Designing a minibinder against a Parasutterella HicB family antitoxin

The binder covers a surface of helix, strands and loops on the HicB family antitoxin of a Parasutterella toxin-antitoxin system. Hydrophobic side chains lie there among charged ones and exposed backbone groups.

Target sequence: MEFSMFTYPAKITKDGDFFLVSFRDFYGNEPVTQGQTYEEALSMASDWLLSEATIALDDKEKLPKASPAKKGEVLIRMPLSAQIKLRLLYEMIDQSVSGSELARRMNIKRPSVQNIIKADHATKIDTLQRAFNALGKELVVELR

Starting binder, 63 residues: DEIEEFLEEVLAEEPGIPVLRYFGDRYFYAFLDDDGEPVFFDGNTQKRITEEEFRERAERALQ

Structure prediction before any mutation:
Amino acid sequence: MEFSMFTYPAKITKDGDFFLVSFRDFYGNEPVTQGQTYEEALSMASDWLLSEATIALDDKEKLPKASPAKKGEVLIRMPLSAQIKLRLLYEMIDQSVSGSELARRMNIKRPSVQNIIKADHATKIDTLQRAFNALGKELVVELR
Amino acid sequence: DEIEEFLEEVLAEEPGIPVLRYFGDRYFYAFLDDDGEPVFFDGNTQKRITEEEFRERAERALQ
């Protein structure tokens, strides 16, 4: 079974007029967001993961390890752009490469590596590939 | 076959409890609505799909 390292199991339960979302890898059974429909709850769950990714990127820290789904859970993903930026951050952490060192390898005068690893900064795909190449890695394309 | 096993599991579960199944590298889930009818989702796109779309995508993923 293959799954993304940025895909987290969520429990979505109907409680009155709302569908409550919890992620046991983060806060156990404590609801963190909700929707008025199941589809809205799925969207809000993805947005909530994006908020956590934003914090992790700002703090330069890894998110909790993602667990496989248990019975009654579904798998939730954050937006692809956040996944790619987290993957870059994780590789920098694993190789002990600072933002200053990455910028030097990329020969970047402007903008800084800090913008590349900010969730809300629009970064071109080719710029992200250059960042991975500077770490000896390559982004590849697959469709599922 | 795996598709029929998945559907049997969905029909056997309590309404509102999702059943998740991987077909190759694709992920799907479904649950029974309040009327006992299955509702299907493509887990990779996180979008609701029809049973026909589910069957087509699941079959393709198994090839």

Every structure and outcome here comes from a computed prediction of the interface, and none is measured. All substitutions are made in the binder, each round starting from the running best.

1. Problem: How is the asparagine 44 to glutamine variant predicted to fare against the starting design? Solution: About equally, so Asn44 stays. This loop residue makes a backbone hydrogen bond to target Arg77, which glutamine only grazes. Contacts elsewhere with target Met1 and Arg144 also disappear, at no evident cost.

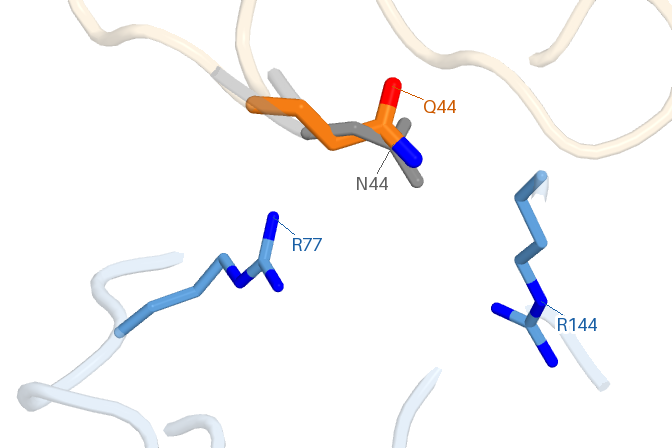
Asparagine 44 (gray) to glutamine (orange), with target Arg77 and Arg144 in blue. Each close-up shows one of several predicted models, with close polar atoms joined by dashes; the discussion ignores those that don't recur across predictions.

2. Problem: Weaker or stronger: the binder with glycine 16 to tyrosine and glutamine 46 to methionine? Solution: Stronger, by prediction, and both are kept. Loop residue Gly16 has no stable partner, whereas tyrosine lies against target Lys14 and Phe19. In strand 4, methionine trades a hydrogen bond to the target's Arg77 backbone for packing against Leu42, Ile76 and Arg77. Either substitution could help by burying nonpolar surface.

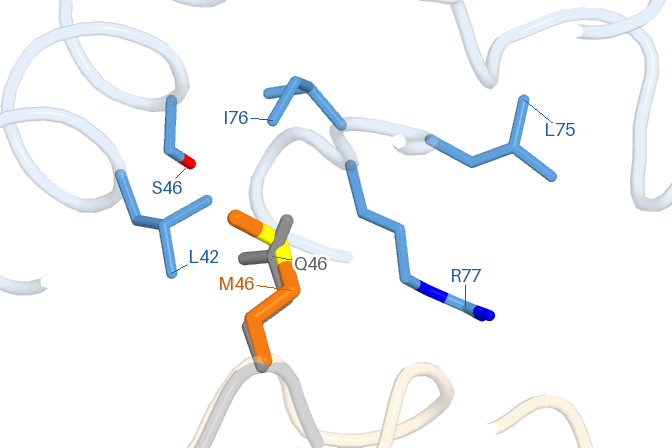
Glutamine 46 to methionine, with target Leu42, Ile76 and Arg77.

3. Problem: Do tyrosine 22 to glutamate and phenylalanine 31 to tyrosine reduce affinity? Solution: No, predicted affinity increases, and both carry forward. In strand 1, position 22 keeps target Met1 but loses Phe3. In strand 2, either ring at 31 rests on target Tyr38. The contacts do not explain the gain.

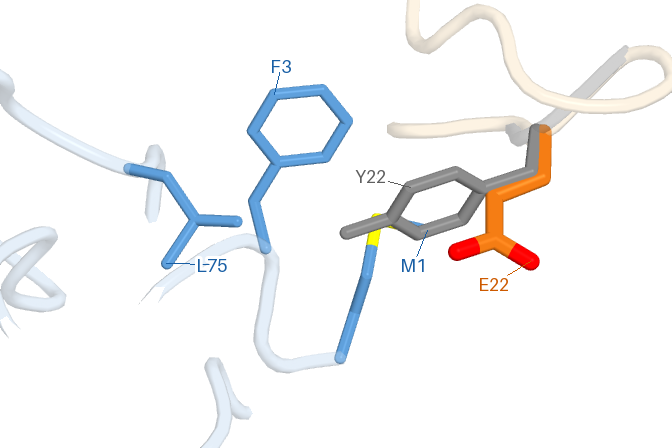
Tyrosine 22 to glutamate, with target Met1, Phe3 and Leu75.

4. Problem: How does glutamate 22 to glutamine compare with the running best? Solution: It is predicted to fare about equally, and Glu22 stays. Both side chains touch target Met1, suggesting that the negative charge matters little.

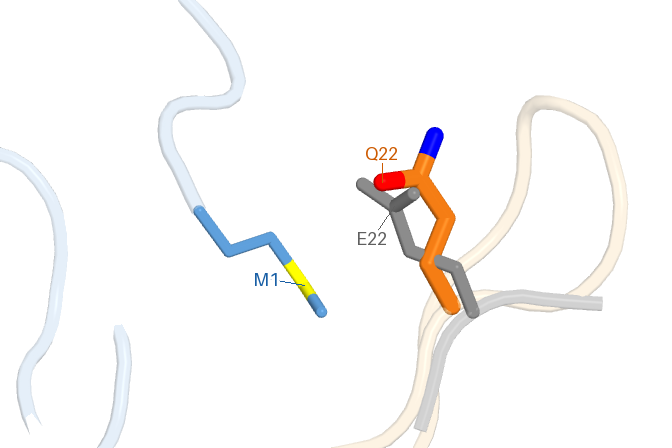
Glutamate 22 to glutamine, with target Met1.

5. Problem: Weaker or stronger: the binder with tyrosine 31 to tryptophan? Solution: Weaker, as modelled, so Tyr31 stays. The larger ring keeps target Tyr38 and reaches Leu42, but binder Tyr29 loses that leucine, and binder Tyr27 cedes its hydrogen bond with the target's Leu75 backbone to Tyr29. The bulk may displace its neighbours.

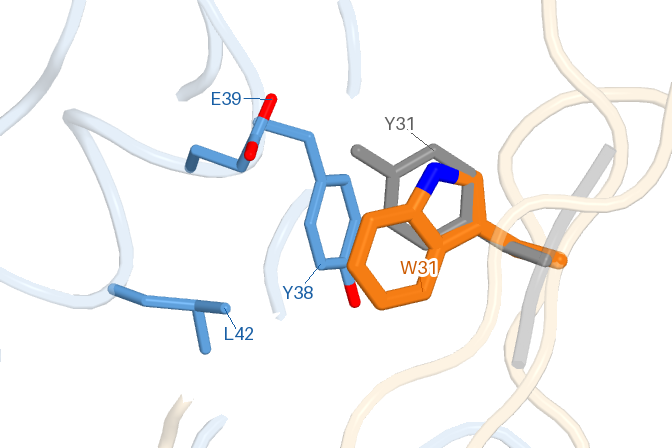
Tyrosine 31 to tryptophan, with target Tyr38, Glu39 and Leu42.

6. Problem: Do tyrosine 27 to methionine and tyrosine 31 to isoleucine reduce affinity? Solution: Yes, computed affinity decreases, and neither is kept. Binder Tyr27, in strand 2, lies against target Met1 and Leu75 and hydrogen bonds to the latter's backbone, while methionine finds no lasting contact. Isoleucine still meets target Tyr38, so position 27 is the likelier cause, though it is not tested alone.

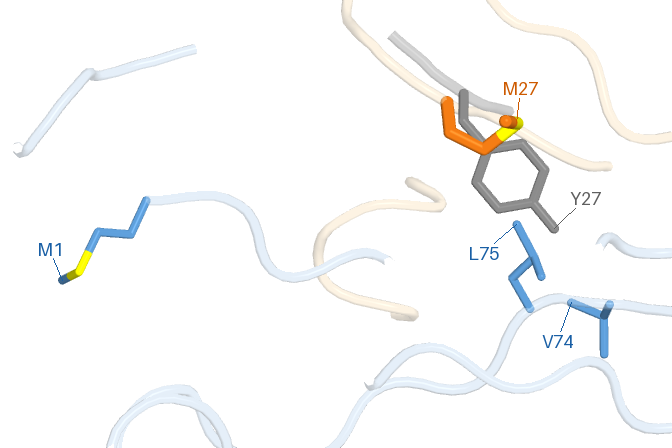
Tyrosine 27 to methionine, with target Met1, Val74 and Leu75.

7. Problem: How does the variant with tyrosine 16 to glycine and tyrosine 31 to alanine fare? Solution: Far worse in prediction, and it is dropped. Both rings contact target Tyr38, and binder Tyr16 also covers target Lys14 and Phe19. Without them the binder cannot be placed reliably, probably because too much packing surface is gone.

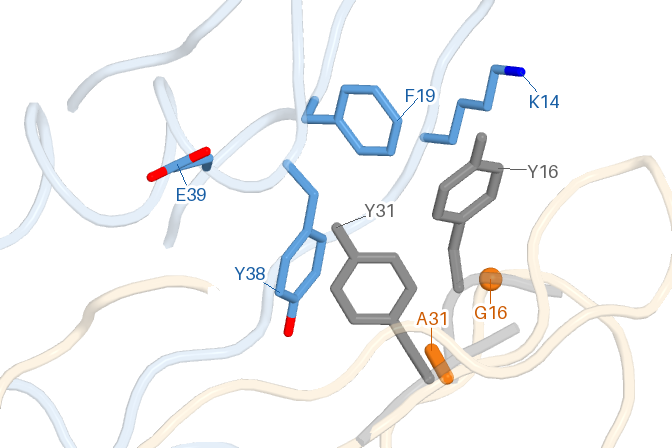
Tyrosine 16 to glycine and tyrosine 31 to alanine, with target Lys14, Phe19 and Tyr38.

8. Problem: Weaker or stronger: the binder with glutamate 13 to alanine and leucine 20 to histidine? Solution: Far weaker, by prediction, so the running best stands. Alanine removes a loop salt bridge to target Lys71, and position 20, in strand 1, shifts from target Val74 to Met1. Binder Tyr27 also loses its hydrogen bond. Lost charge pairing, poorer hydrophobic fit or both may be responsible.

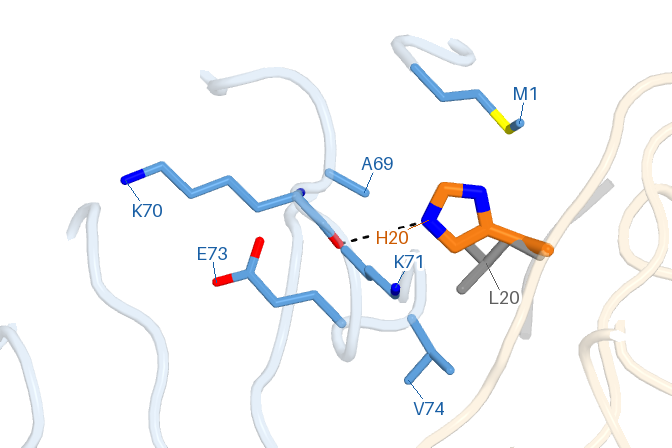
Leucine 20 to histidine, with target Met1, Lys71 and Val74.

9. Problem: Do tyrosine 29 to arginine and tyrosine 31 to histidine reduce affinity? Solution: Yes, expected affinity falls sharply, and both are discarded. These strand 2 tyrosines cover target Leu42, Val74 and Tyr38, while the variant has no dependable docked arrangement. Arginine's charge may suit this nonpolar patch poorly, but the two effects cannot be separated.

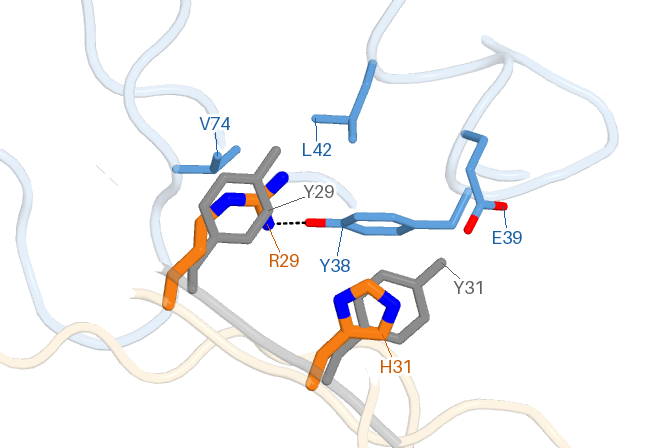
Tyrosine 29 to arginine and tyrosine 31 to histidine, with target Tyr38, Leu42 and Val74.

10. Problem: How does the arginine 48 to glutamine variant fare? Solution: It is predicted to fare worse, so Arg48 stays. From strand 4, arginine lies against target Glu39 and forms a salt bridge with it. Shorter, neutral glutamine hardly reaches it, which probably explains the loss.

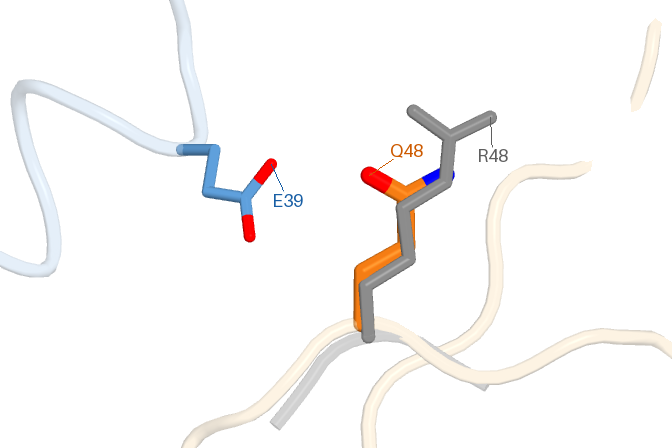
Arginine 48 to glutamine, with target Glu39.

11. Problem: Weaker or stronger: the binder with tyrosine 16 to phenylalanine? Solution: Neither, as computed, and Tyr16 remains. Both rings contact target Lys14, Phe19 and Tyr38, so the hydroxyl appears dispensable.

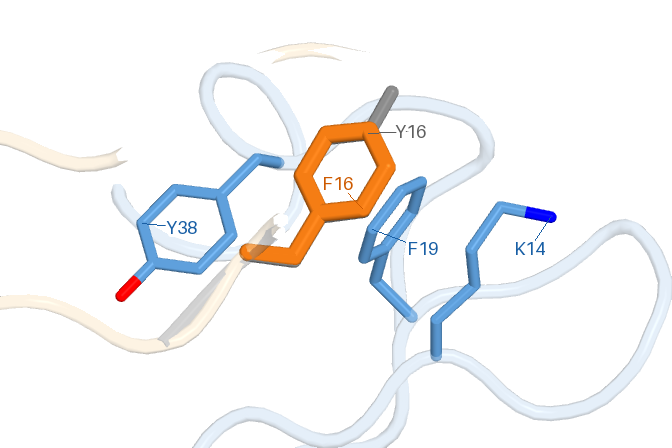
Tyrosine 16 to phenylalanine, with target Lys14, Phe19 and Tyr38.

12. Problem: Does tyrosine 29 to histidine reduce affinity? Solution: No, predicted affinity increases, giving a new running best. Histidine keeps target Leu42 and Val74 and adds packing and a hydrogen bond with Tyr38. Binder Phe41 also reaches that tyrosine, although binder Tyr27 loses its hydrogen bond to target Leu75. The smaller ring may fit more comfortably.

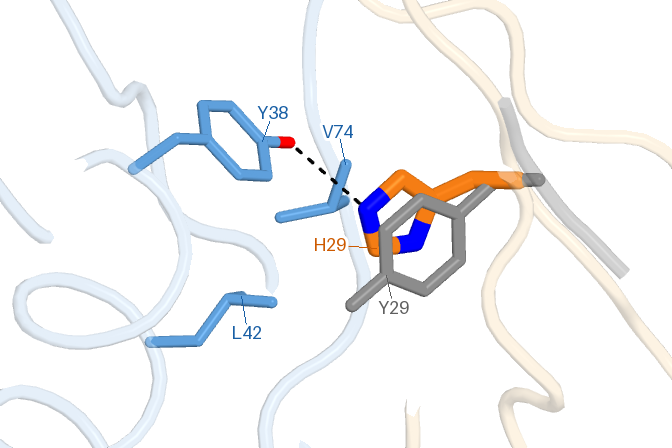
Tyrosine 29 to histidine, with target Tyr38, Leu42 and Val74.

13. Problem: How does tyrosine 16 to glycine fare on its own? Solution: Far worse, as modelled, so Tyr16 stays. Packing against target Lys14, Phe19 and Tyr38 gives way to a glancing contact with Ile12, and binder Arg48 loses its salt bridge. Together with round 11, this suggests that the ring anchors the loop.

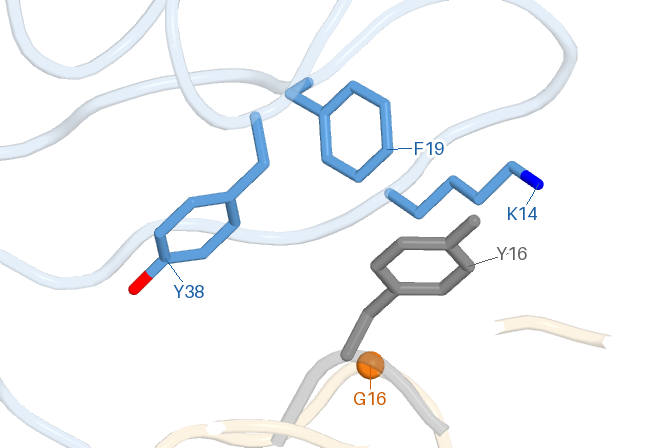
Tyrosine 16 to glycine, with target Lys14, Phe19 and Tyr38.

14. Problem: Weaker or stronger: the binder with tyrosine 31 to valine and phenylalanine 41 to histidine? Solution: Weaker, by prediction, and neither is kept. Valine still touches target Tyr38. Histidine, in strand 3, retains target Tyr38, Glu39 and Leu42 and hydrogen bonds to Glu39, whose salt bridge with binder Arg48 disappears. That exchange, or valine's smaller surface, may be the cost.

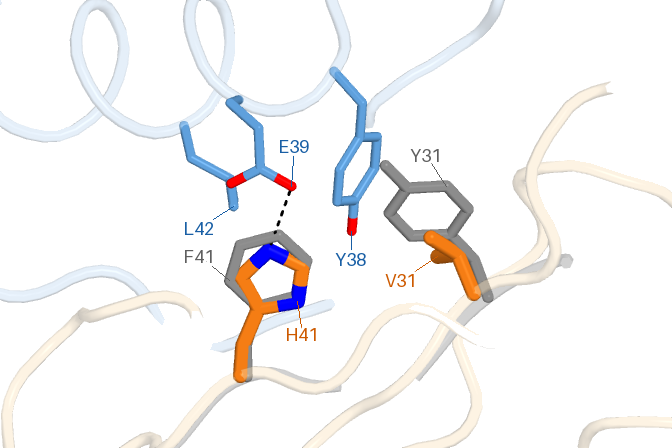
Phenylalanine 41 to histidine and tyrosine 31 to valine, with target Tyr38, Glu39 and Leu42.

15. Problem: Does methionine 46 to phenylalanine reduce affinity? Solution: Yes, computed affinity decreases, so Met46 stays. Methionine now contacts target Ser46, Ile76 and Arg77. Phenylalanine keeps Ile76 and gains Leu42 but loses the other two. A flexible chain may follow this surface better than a rigid ring.

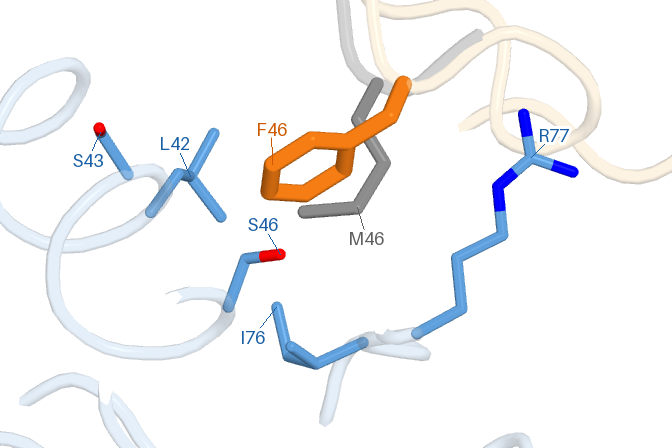
Methionine 46 to phenylalanine, with target Leu42, Ser46, Ile76 and Arg77.

16. Problem: How does the glycine 43 to valine variant fare? Solution: It is predicted to fare better and becomes the running best. This loop glycine only brushes target Arg77, and valine only brushes Leu75 and Arg77. Binder His29 loses its hydrogen bond to target Tyr38, and binder Phe41 its packing there. The contacts leave the improvement unexplained.

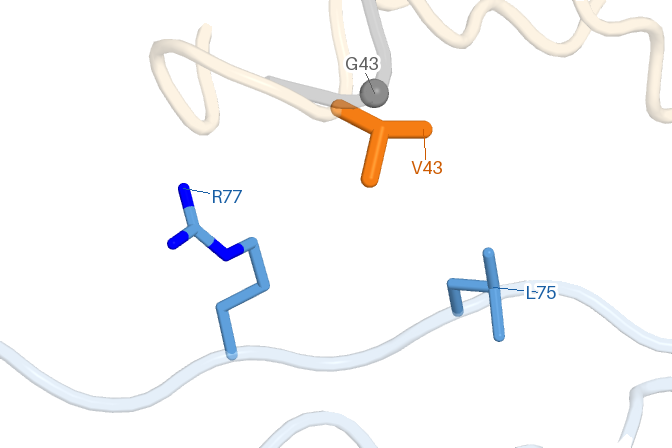
Glycine 43 to valine, with target Leu75 and Arg77.

17. Problem: Weaker or stronger: the binder with valine 43 to tryptophan? Solution: Far weaker, as modelled, so Val43 stays. Unlike valine, tryptophan presses against target Phe3, Thr7, Leu75 and Arg77, with hydrogen bonds to the last two. Binder Arg26 and Asn44 lose their packing against target Arg144 and Phe3, respectively. The ring may crowd the loop, and added contacts evidently do not guarantee a gain.

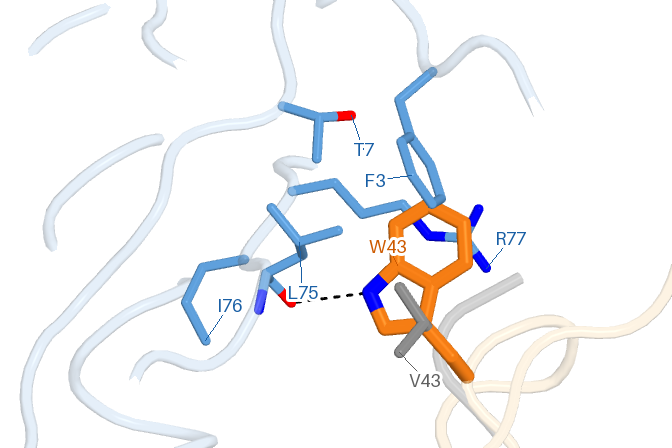
Valine 43 to tryptophan, with target Phe3, Thr7, Leu75 and Arg77.

The overall best design comes from round 16 and carries the new residues Tyr16, Glu22, His29, Tyr31, Val43 and Met46. It is predicted to bind far better than the start, with a confidently modelled interface.

Final binder: DEIEEFLEEVLAEEPYIPVLREFGDRYFHAYLDDDGEPVFFDVNTMKRITEEEFRERAERALQ

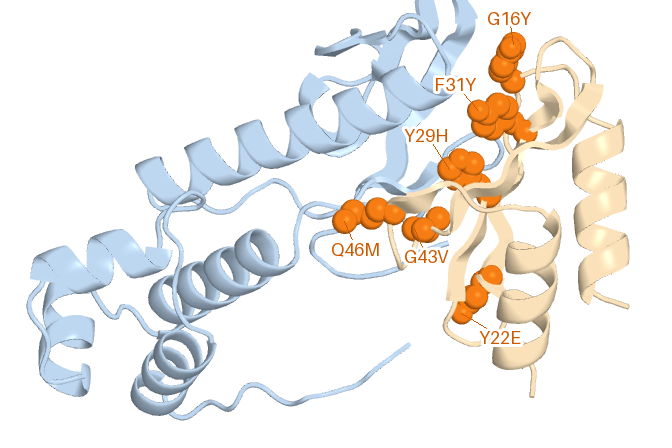
The final complex, with the target pale blue, the binder pale orange and side chains that differ from the start as orange spheres.

The predictions favor an aromatic ring at binder position 16, either tyrosine or phenylalanine, against target Lys14, Phe19 and Tyr38. Along the target helix, they favor histidine at 29 beside Leu42, tyrosine at 31 on Tyr38 and arginine at 48 paired with Glu39. Near target Arg77, they prefer flexible methionine at 46 and modestly sized valine at 43. Binder Glu13, Leu20, Tyr27 and Phe41 seem worth keeping, though that evidence comes only from paired substitutions. The predictions argue against glycine at 16, tryptophan at 31 or 43, phenylalanine at 46 and glutamine at 48, and, less certainly, against arginine at 29 or smaller side chains at 31.